Interface edits in a nanobody designed against a Morganella DUF4279 protein

The target was a DUF4279 domain-containing protein from Morganella.

Target sequence: MSKVKVTFAIYGDEFNINNVSEILNLSPSKTRIKGVTPPGGKIPSPTTGWSLSTEYEDSHDVMDQINNLSSTLKRKTSELKKIKKIYDVKYVFMLSIKIEDGKAPGFHLDGELLSFVNEIDAAIDLDMYIL

Starting nanobody, numbered sequentially along the chain: QWQLVESGGGLVQAGGSLRLSCTASGFIFRIFDMGWYRQTAGNEREWVAFIDKYGGTVYADSVKGRFTISRDNAKNTVYLQMNSLKPEDTAVYYCAAYSENFDLFSWGQGTPVTVSS

Backbone model:
Amino acid sequence: MSKVKVTFAIYGDEFNINNVSEILNLSPSKTRIKGVTPPGGKIPSPTTGWSLSTEYEDSHDVMDQINNLSSTLKRKTSELKKIKKIYDVKYVFMLSIKIEDGKAPGFHLDGELLSFVNEIDAAIDLDMYIL
Amino acid sequence: QWQLVESGGGLVQAGGSLRLSCTASGFIFRIFDMGWYRQTAGNEREWVAFIDKYGGTVYADSVKGRFTISRDNAKNTVYLQMNSLKPEDTAVYYCAAYSENFDLFSWGQGTPVTVSS
């Protein structure tokens, strides 16, 4: 069965990650600071980042993971727009899929989701690992 | 099968330039972070330059200002432009691909660079 993880990420050159958490009133899953080597790592991060992620889960439908994150993030639309006015950052939804035994999950990006993604000027990345 | 193939190495005089290329096949290049490493005889591989999938770059202090990493996702290729080469830059240069969290996914086979004084 395929495993699916969805990550919403805010990234840029320099911005205050604690201020992002305060504005959104959300605790991030991971953060990184440009030029700082993460704990246990060997390479300084090339960008500053703030992300909220699911775990990898067995899934037949990527939308289960997307909807989990997007329901929370839709309630923060004004805050997300405010952050882009304060900082030069980009937003991305990363759909990470590990495909096992040729059994890819389905997904359907409906108009409501696409409207939200466009409203906050985000991208969607589809990262497929065919095993 | 998954492959990274380096090219562009060779012999060059100190002060000269070389451009290394690393072409990926068998996987979706744009979703991977890419890096260059180098190794001299008797030493561990050392990190040289790194480019994330979004185009952010970072360099080791020893090459900063002289080397530039770039990528062309349409060609599945990462480049290392090496200017103002020094004899200390002599090494075998390796391309690396990383999955999420900087987990090494694959190495190339290496391309030797020799900088003569």
């Amino acid at each position: 069965m395929s495993k699916v993880k969805v990550t919403f990420a805010i990234y840029g050159d320099e911005f205050n990650i604690n201020n992002v958490s305060e504005i959104l009133n959300l605790s991030p899953s991971k953060t990184r600071i440009k030029g700082v080597t993460p704990p246990g790592g060997k390479i300084p991060s090339p960008t500053t980042g703030w992300s909220l992620s699911t775990e990898y889960e067995d899934s037949h439908d990527v939308m289960d993971q997307i909807n989990n994150l997007s329901s929370t993030l839709k309630r923060k639309t004004s805050e997300l727009k405010k952050i882009k006015k304060i900082y030069d950052v980009k937003y991305v939804f990363m759909l990470s899929i590990k495909i096992e035994d040729g059994k890819a999950p389905g997904f359907h990006l409906d108009g409501e989701l696409l409207s939200f993604v466009n409203e906050i000027d985000a991208a969607i990345d589809l990262d497929m690992y065919i095993l | 099968q998954w492959q990274l193939v380096e090219s562009g190495g060779g012999l060059v005089q100190a002060g000269g330039s070389l451009r290394l290329s690393c072409t990926a096949s068998g996987f979706i290049f744009r979703i991977f972070d890419m890096g260059w490493y180098r190794q001299t005889a008797g030493n561990e591989r050392e990190w040289v330059a790194f480019i994330d999938k979004y185009g952010g770059t970072v360099y080791a202090d020893s090459v900063k200002g002289r080397f530039t990493i770039s990528r062309d996702n349409a060609k599945n290729t990462v480049y290392l432009q090496m200017n103002s080469l020094k004899p200390e830059d002599t090494a075998v240069y390796y391309c690396a691909a990383y999955s999420e969290n900087f987990d090494l996914f694959s190495w190339g086979q290496g391309t030797p660079v020799t900088v003569s004084s």

Every structure and outcome described here came from a computational prediction, and none was measured in the laboratory.

The starting nanobody served as the first template, and a variant carrying V58F/Y98V scored below it. Binder Val58, in CDR2, had rested against target Pro44 and Pro46, and Tyr98, in CDR3, against target Ile43 in the same loop. The variant could not be placed reliably. Crowding by phenylalanine or loss of the tyrosine ring may have spoiled the fit, but their effects could not be separated.

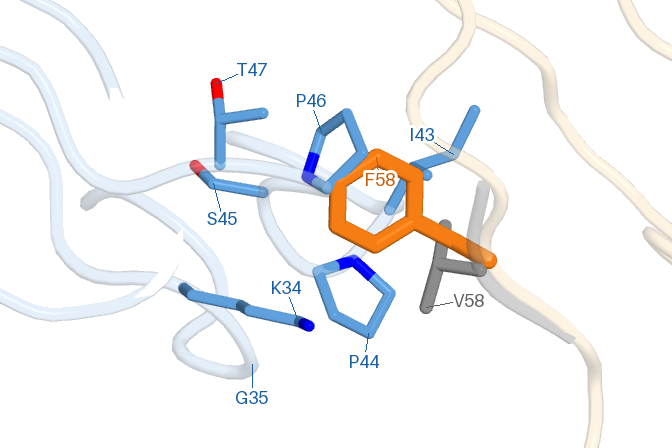
V58F near target Ile43, Pro44 and Pro46, with the variant laid onto the template's pose (in close-ups, old side chains are gray, new ones orange and target residues blue). Here and below, any dashes link polar atoms that lie close in one sampled model; the text follows the consensus of the predictions, so the two can differ.

With E100I in CDR3, computed binding went down. Binder Glu100 had formed a salt bridge with target Lys5 and a hydrogen bond with target Tyr56. An isoleucine side chain can make neither, which may explain why no dependable binding mode emerged.

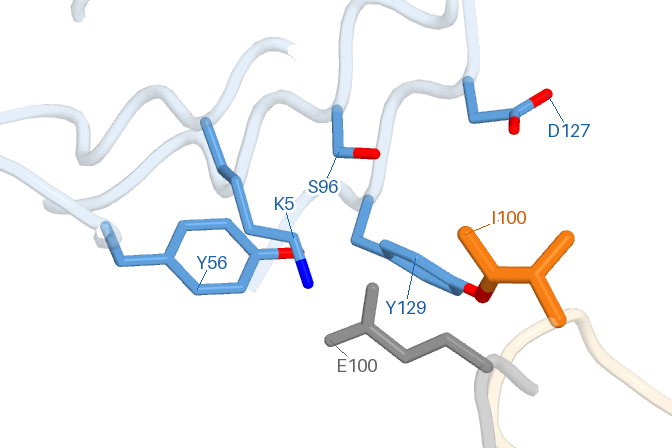
E100I with target Lys5, Tyr56 and Ser96.

The CDR2 variant K53R/T57I was expected to be a stronger binder and became the template. Arg53 kept the salt bridge that lysine had made with target Asp127, while Ile57, like threonine, only grazed target Pro46. Arginine's broad guanidinium group may pair better with the carboxylate, but the unchanged contacts did not reveal which edit mattered.

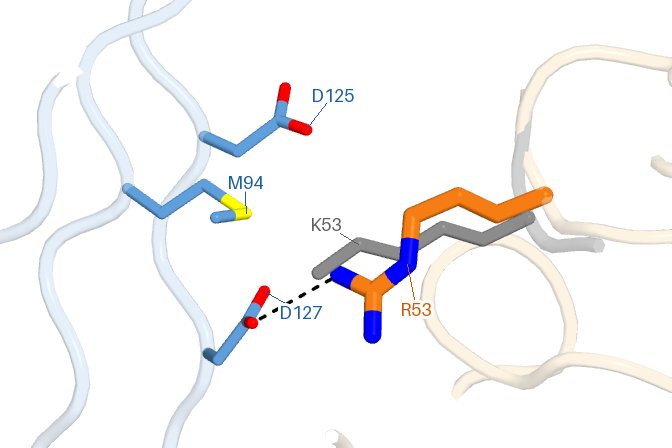
K53R with target Met94, Asp125 and Asp127.

F50K/Y54K, also in CDR2, scored far below the new template. Binder Phe50 had lain against target Ile43 and Pro46, and binder Tyr54 against target Tyr11. With lysines in their place, the nanobody had no convincing position on the target. Flexible, charged side chains were probably poor substitutes for aromatic rings on these largely nonpolar surfaces.

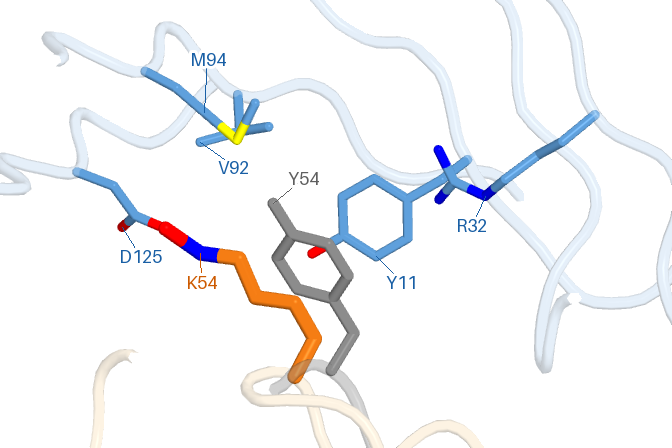
Y54K with target Tyr11, Val92, Met94 and Asp125.

I57T/E100D left computed binding about the same, and neither edit was kept. Binder residue 57 still only brushed target Pro46. In this template Glu100 had no persistent partner, nor did the aspartate replacing it, so shortening the side chain while keeping its charge apparently cost little. A new contact between binder Ser99 and target Tyr129 brought no evident benefit.

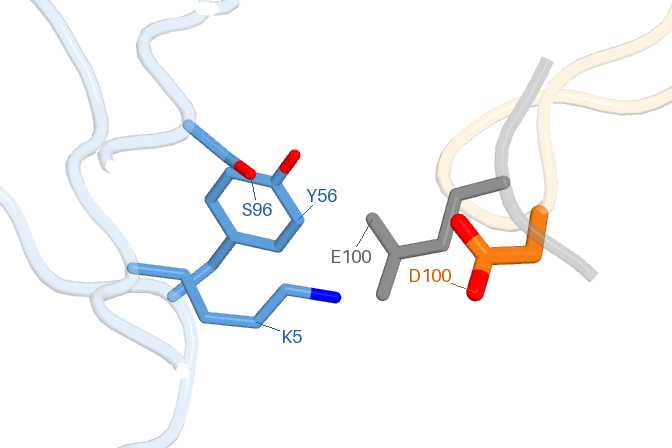
E100D with target Lys5, Tyr56 and Ser96.

The single CDR1 edit D33E sent computed binding sharply up and was carried forward. Asp33 had made no consistent contact, whereas glutamate, longer by a methylene group, reached target Pro46. The nanobody shifted, gaining a salt bridge from Arg53 to target Asp125 and hydrogen bonds from framework Tyr37 to the backbone of target Lys42 and from the Asn101 backbone to target Tyr56. Binder Phe32, Trp47 and Phe50 lost contact with target Tyr129, Ile43 and Pro46, respectively. Since the charge was unchanged, the added reach and the repositioning probably accounted for the gain.

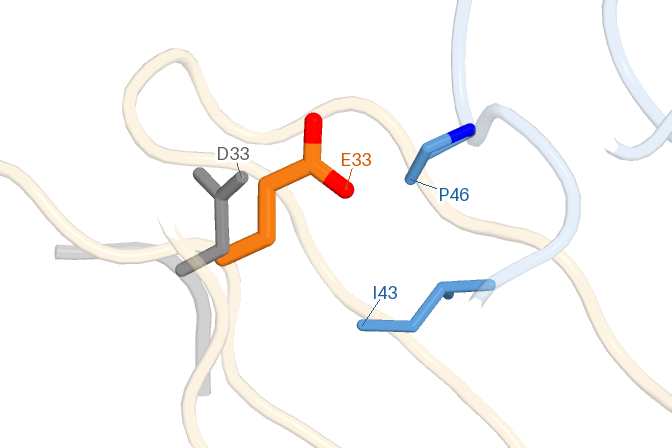
D33E with target Ile43 and Pro46.

The double reversion E33D/R53K was expected to hurt. Binder residue 33 no longer reached target Pro46, and Lys53 paired with target Asp127 but not Asp125. Binder Trp47 and Phe50 recovered their earlier packing, but the Tyr37 hydrogen bond was lost, as were the contacts of binder Asp52 with target Thr47 and binder Tyr98 with target Ile43. This was consistent with a preference for the longer side chains, which the template retained.

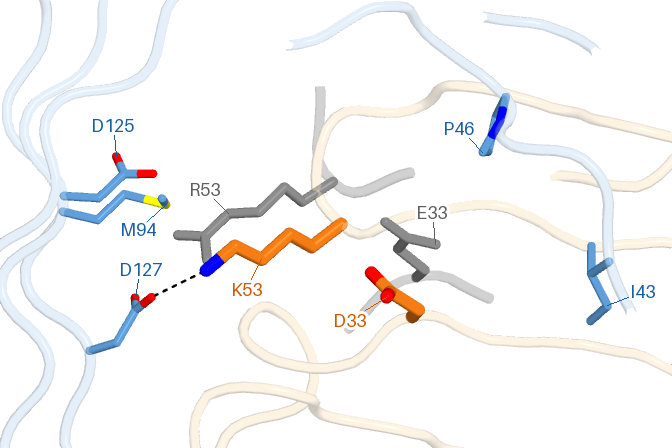
E33D/R53K with target Ile43, Pro46, Asp125 and Asp127.

D52I, in CDR2, scored far below the template. Isoleucine still touched target Pro46 but could not reproduce the hydrogen bond from Asp52 to target Thr47, and binder Glu33 lost its own contact with Pro46. The site appeared to suit a small polar residue better than a branched hydrophobic one.

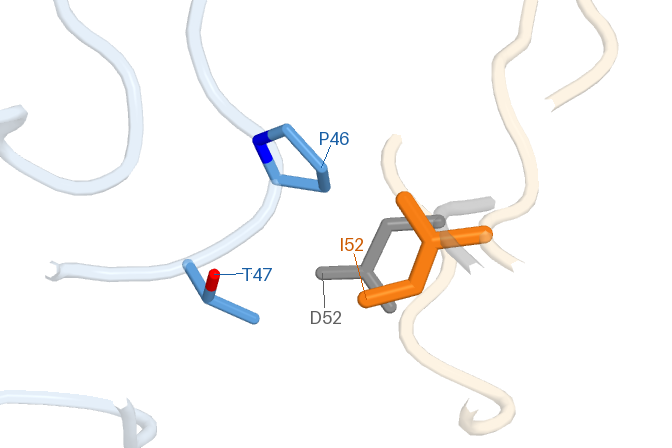
D52I with target Pro46 and Thr47.

The variant I28T/I57T scored about level with the template and was not adopted. At CDR1 position 28, either side chain only skimmed target Met128. The backbone hydrogen bond from binder Ile57 to target Lys34 gave way to glancing contacts, and binder Tyr37 and Phe105 disengaged from target Lys42. These interactions seemed to contribute little.

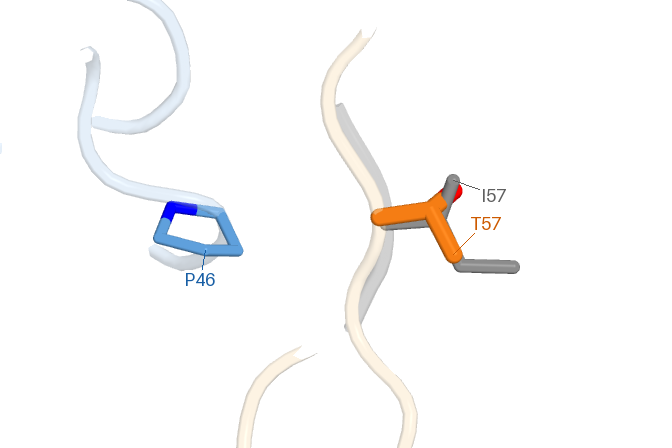
I57T with target Pro46.

Computed binding fell steeply with the adjacent CDR2 edits I57P/V58I. Pro57 lacked the backbone hydrogen bond to target Lys34, and the nanobody adopted a different pose, in which residue 58 left target Pro44 and Pro46 for Gly12, Asp13, Lys34 and Thr47. That hydrogen bond had been dispensable in the preceding variant, so proline's backbone restriction or the added bulk at 58 was a likelier cause.

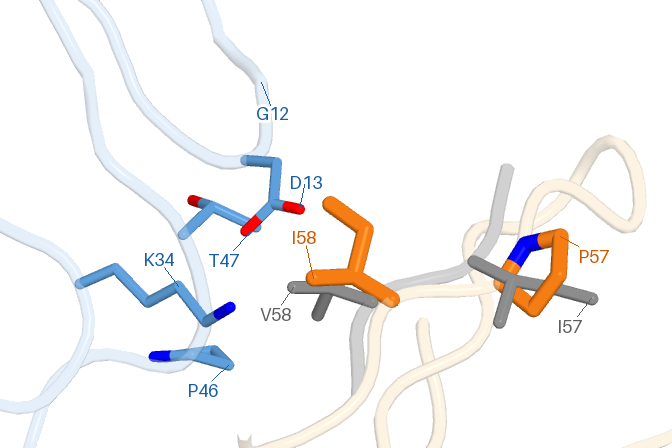
I57P/V58I with target Gly12, Asp13, Lys34, Pro46 and Thr47, the template laid onto the variant's pose.

E33L/Y54M was expected to be a weaker binder. Leu33 touched target Ile43 as well as Pro46. Binder Tyr54, however, had packed against target Tyr11, Val92 and Asp125 and hydrogen-bonded to that aspartate, whereas Met54 met only target Tyr11 and Lys90. The pose shifted, adding some packing elsewhere but separating binder Glu100 from target Lys30 and binder Asn101 from target Lys5. Loss of the tyrosine ring and hydroxyl was a plausible cause, although neither edit was tested alone.

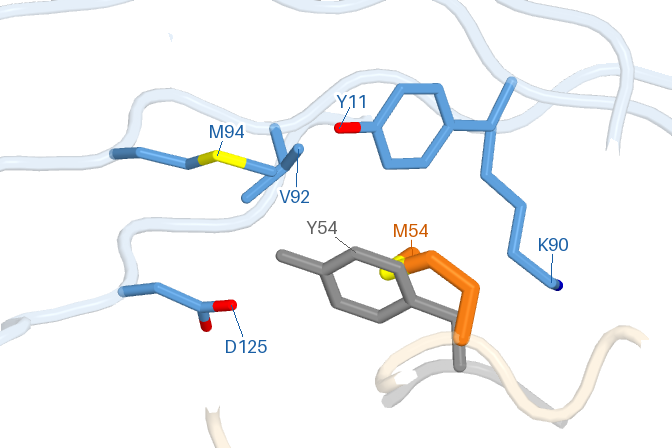
Y54M with target Tyr11, Lys90, Val92 and Asp125.

D52Y was expected to hurt severely. Binder Asp52 had fitted against target Pro46 and Thr47, but with tyrosine there the complex could not be modelled with confidence. The ring was probably too large for the site. As with D52I, the edit also removed the carboxylate available to bond with Thr47.

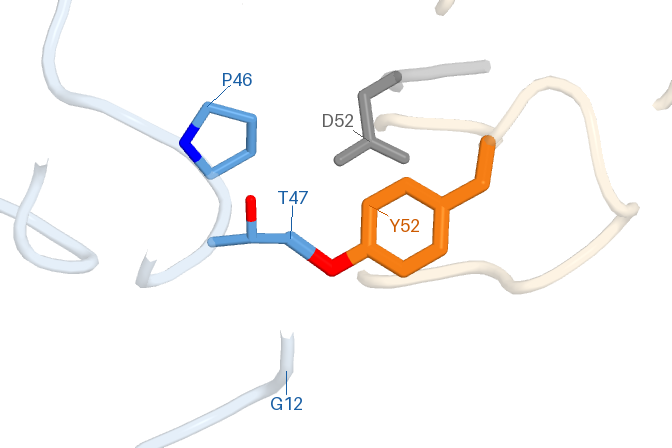
D52Y with target Gly12, Pro46 and Thr47.

A variant combining E33F/G56L, in CDR1 and CDR2, scored far below the template. Binder Glu33 had contacted target Pro46, while Gly56 had lightly touched target Pro46 and Thr47. The variant docked differently, with Phe33 on target Tyr11 and Leu56 on target Tyr11, Gly12 and Lys90. One or both larger side chains may have been unable to fit beside the Pro46 loop.

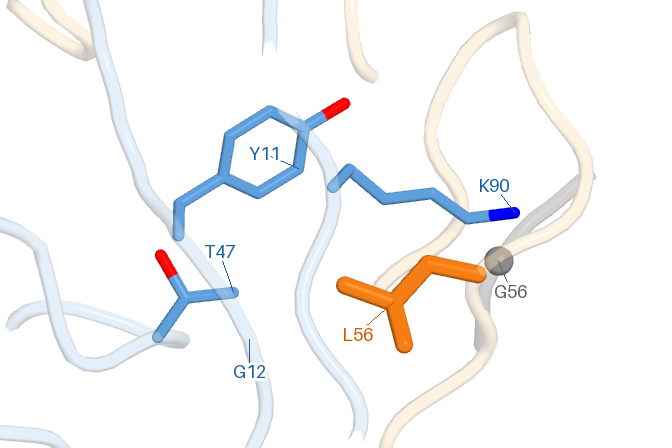
G56L with target Tyr11, Gly12, Thr47 and Lys90, the template laid onto the variant's pose.

V58W alone was expected to give a much weaker binder. Tryptophan left valine's site on target Pro44 and Pro46 and lay against target Tyr11, Asp13, Thr47 and Lys90. The shifted nanobody gained contacts, including a salt bridge from Glu100 to target Lys5, but its Glu33 and Trp47 came away from target Pro46 and Pro44, respectively. Together with the variants containing Phe58 and Ile58, this suggested little room for anything larger than valine.

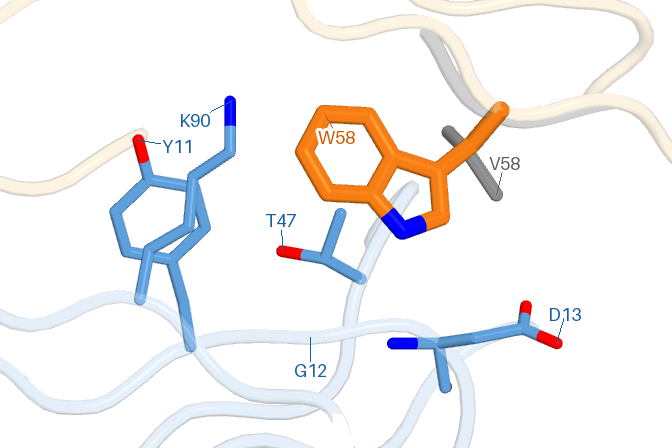
V58W with target Tyr11, Asp13, Thr47 and Lys90, the template laid onto the variant's pose.

With E33I/S99N, computed binding went up, and this variant became the template. Ile33 packed against target Ile43 and Pro46, a nonpolar match, while Asn99 in CDR3 only grazed target Asp127. Binder Phe102 gained contact with target Met128, and binder Asp103 formed a salt bridge with target Lys42. Polar links from binder Arg30, Tyr37 and Asp52 to target Asp125, Lys42 and Thr47, respectively, were lost, so the Thr47 hydrogen bond was apparently not essential. Better packing at 33 may have helped, but the edits were not separated, and leucine had reached the same partners in a lower-scoring variant.

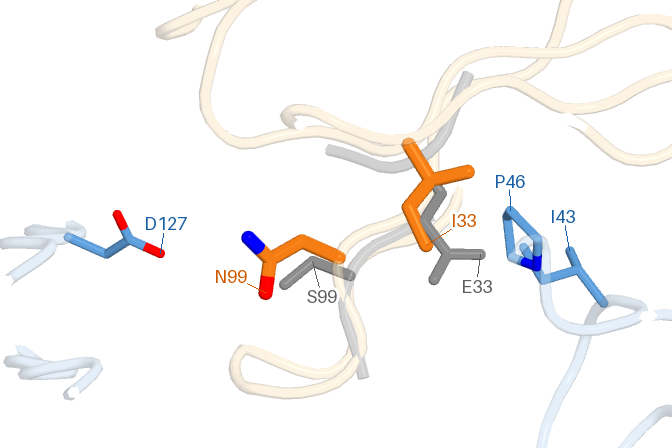
E33I/S99N with target Ile43, Pro46 and Asp127.

R53T/N101D scored below this template and was discarded. Binder Arg53 had lain against target Met94 and formed salt bridges with target Asp125 and Asp127, none of which the short threonine maintained. In CDR3, Asp101 turned a hydrogen bond with target Lys5 into a salt bridge, kept the backbone bond to target Tyr56 and engaged target Ser96, but it also placed negative charge near Asp127. Binder Tyr54 gained contact with target Met94, while Ile33 lost target Pro46. Removing a positive charge and adding a negative one beside the acidic strand probably outweighed the gains.

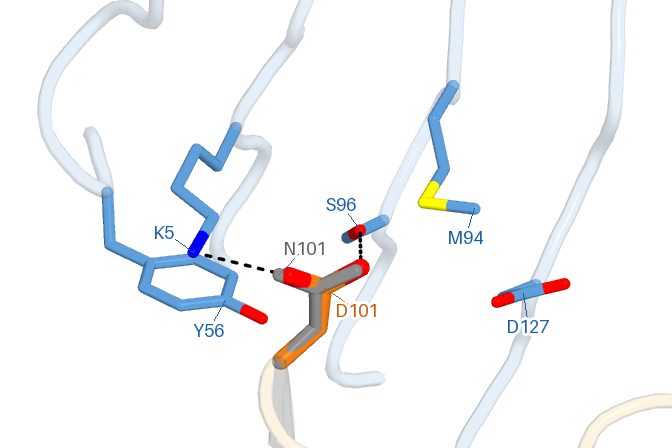
N101D with target Lys5, Tyr56, Ser96 and Asp127.

The best design overall carried D33I/K53R/T57I/S99N relative to the starting nanobody. It scored far above the start, and its interface was predicted with confidence.

Final sequence: QWQLVESGGGLVQAGGSLRLSCTASGFIFRIFIMGWYRQTAGNEREWVAFIDRYGGIVYADSVKGRFTISRDNAKNTVYLQMNSLKPEDTAVYYCAAYNENFDLFSWGQGTPVTVSS

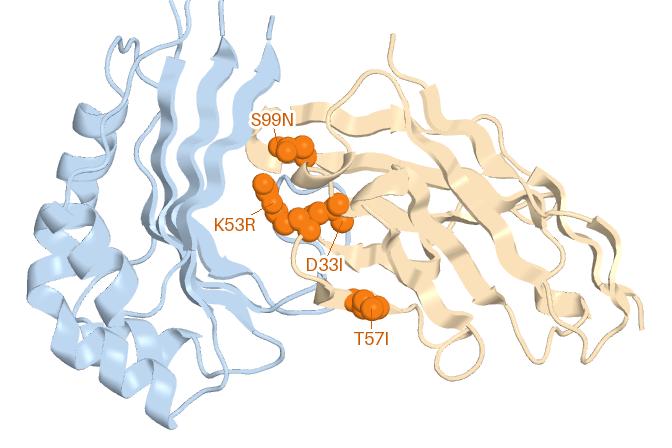
The final complex, with the target in pale blue, the binder in pale orange and side chains that differ from the start as orange spheres.

Overall, the predictions favored a close fit around the target loop from Lys42 to Thr47. The binder supplied aromatic packing through Trp47, Phe50, Tyr98 and Phe105, with small residues at Asp52, Gly56 and Val58. Position 33 did best with a medium-sized side chain that reached target Pro46: glutamate gave the clearest isolated gain, and isoleucine scored higher still when accompanied by Asn99.

On the target's strands, the predictions favored positive charge from binder Arg53 facing target Asp125 and Asp127, and the ring and hydroxyl of binder Tyr54 against target Tyr11, Val92 and Asp125. In CDR3, aromatic Phe102 covered target Ser96 to Lys98 and Asp127 to Tyr129, neutral Asn101 bonded to target Lys5 and Tyr56, and acidic residues at 100 and 103 met target Lys30 and Lys42. Binder positions 28 and 57 accepted either isoleucine or threonine. The clearest things to avoid were larger hydrophobic residues at 52 or 58 and isoleucine in place of the acid at 100. Combined edits also argued, less directly, against lysines at 50 and 54, proline at 57, bulky residues at 33 and 56, and a more negative binder surface opposite the target's aspartates.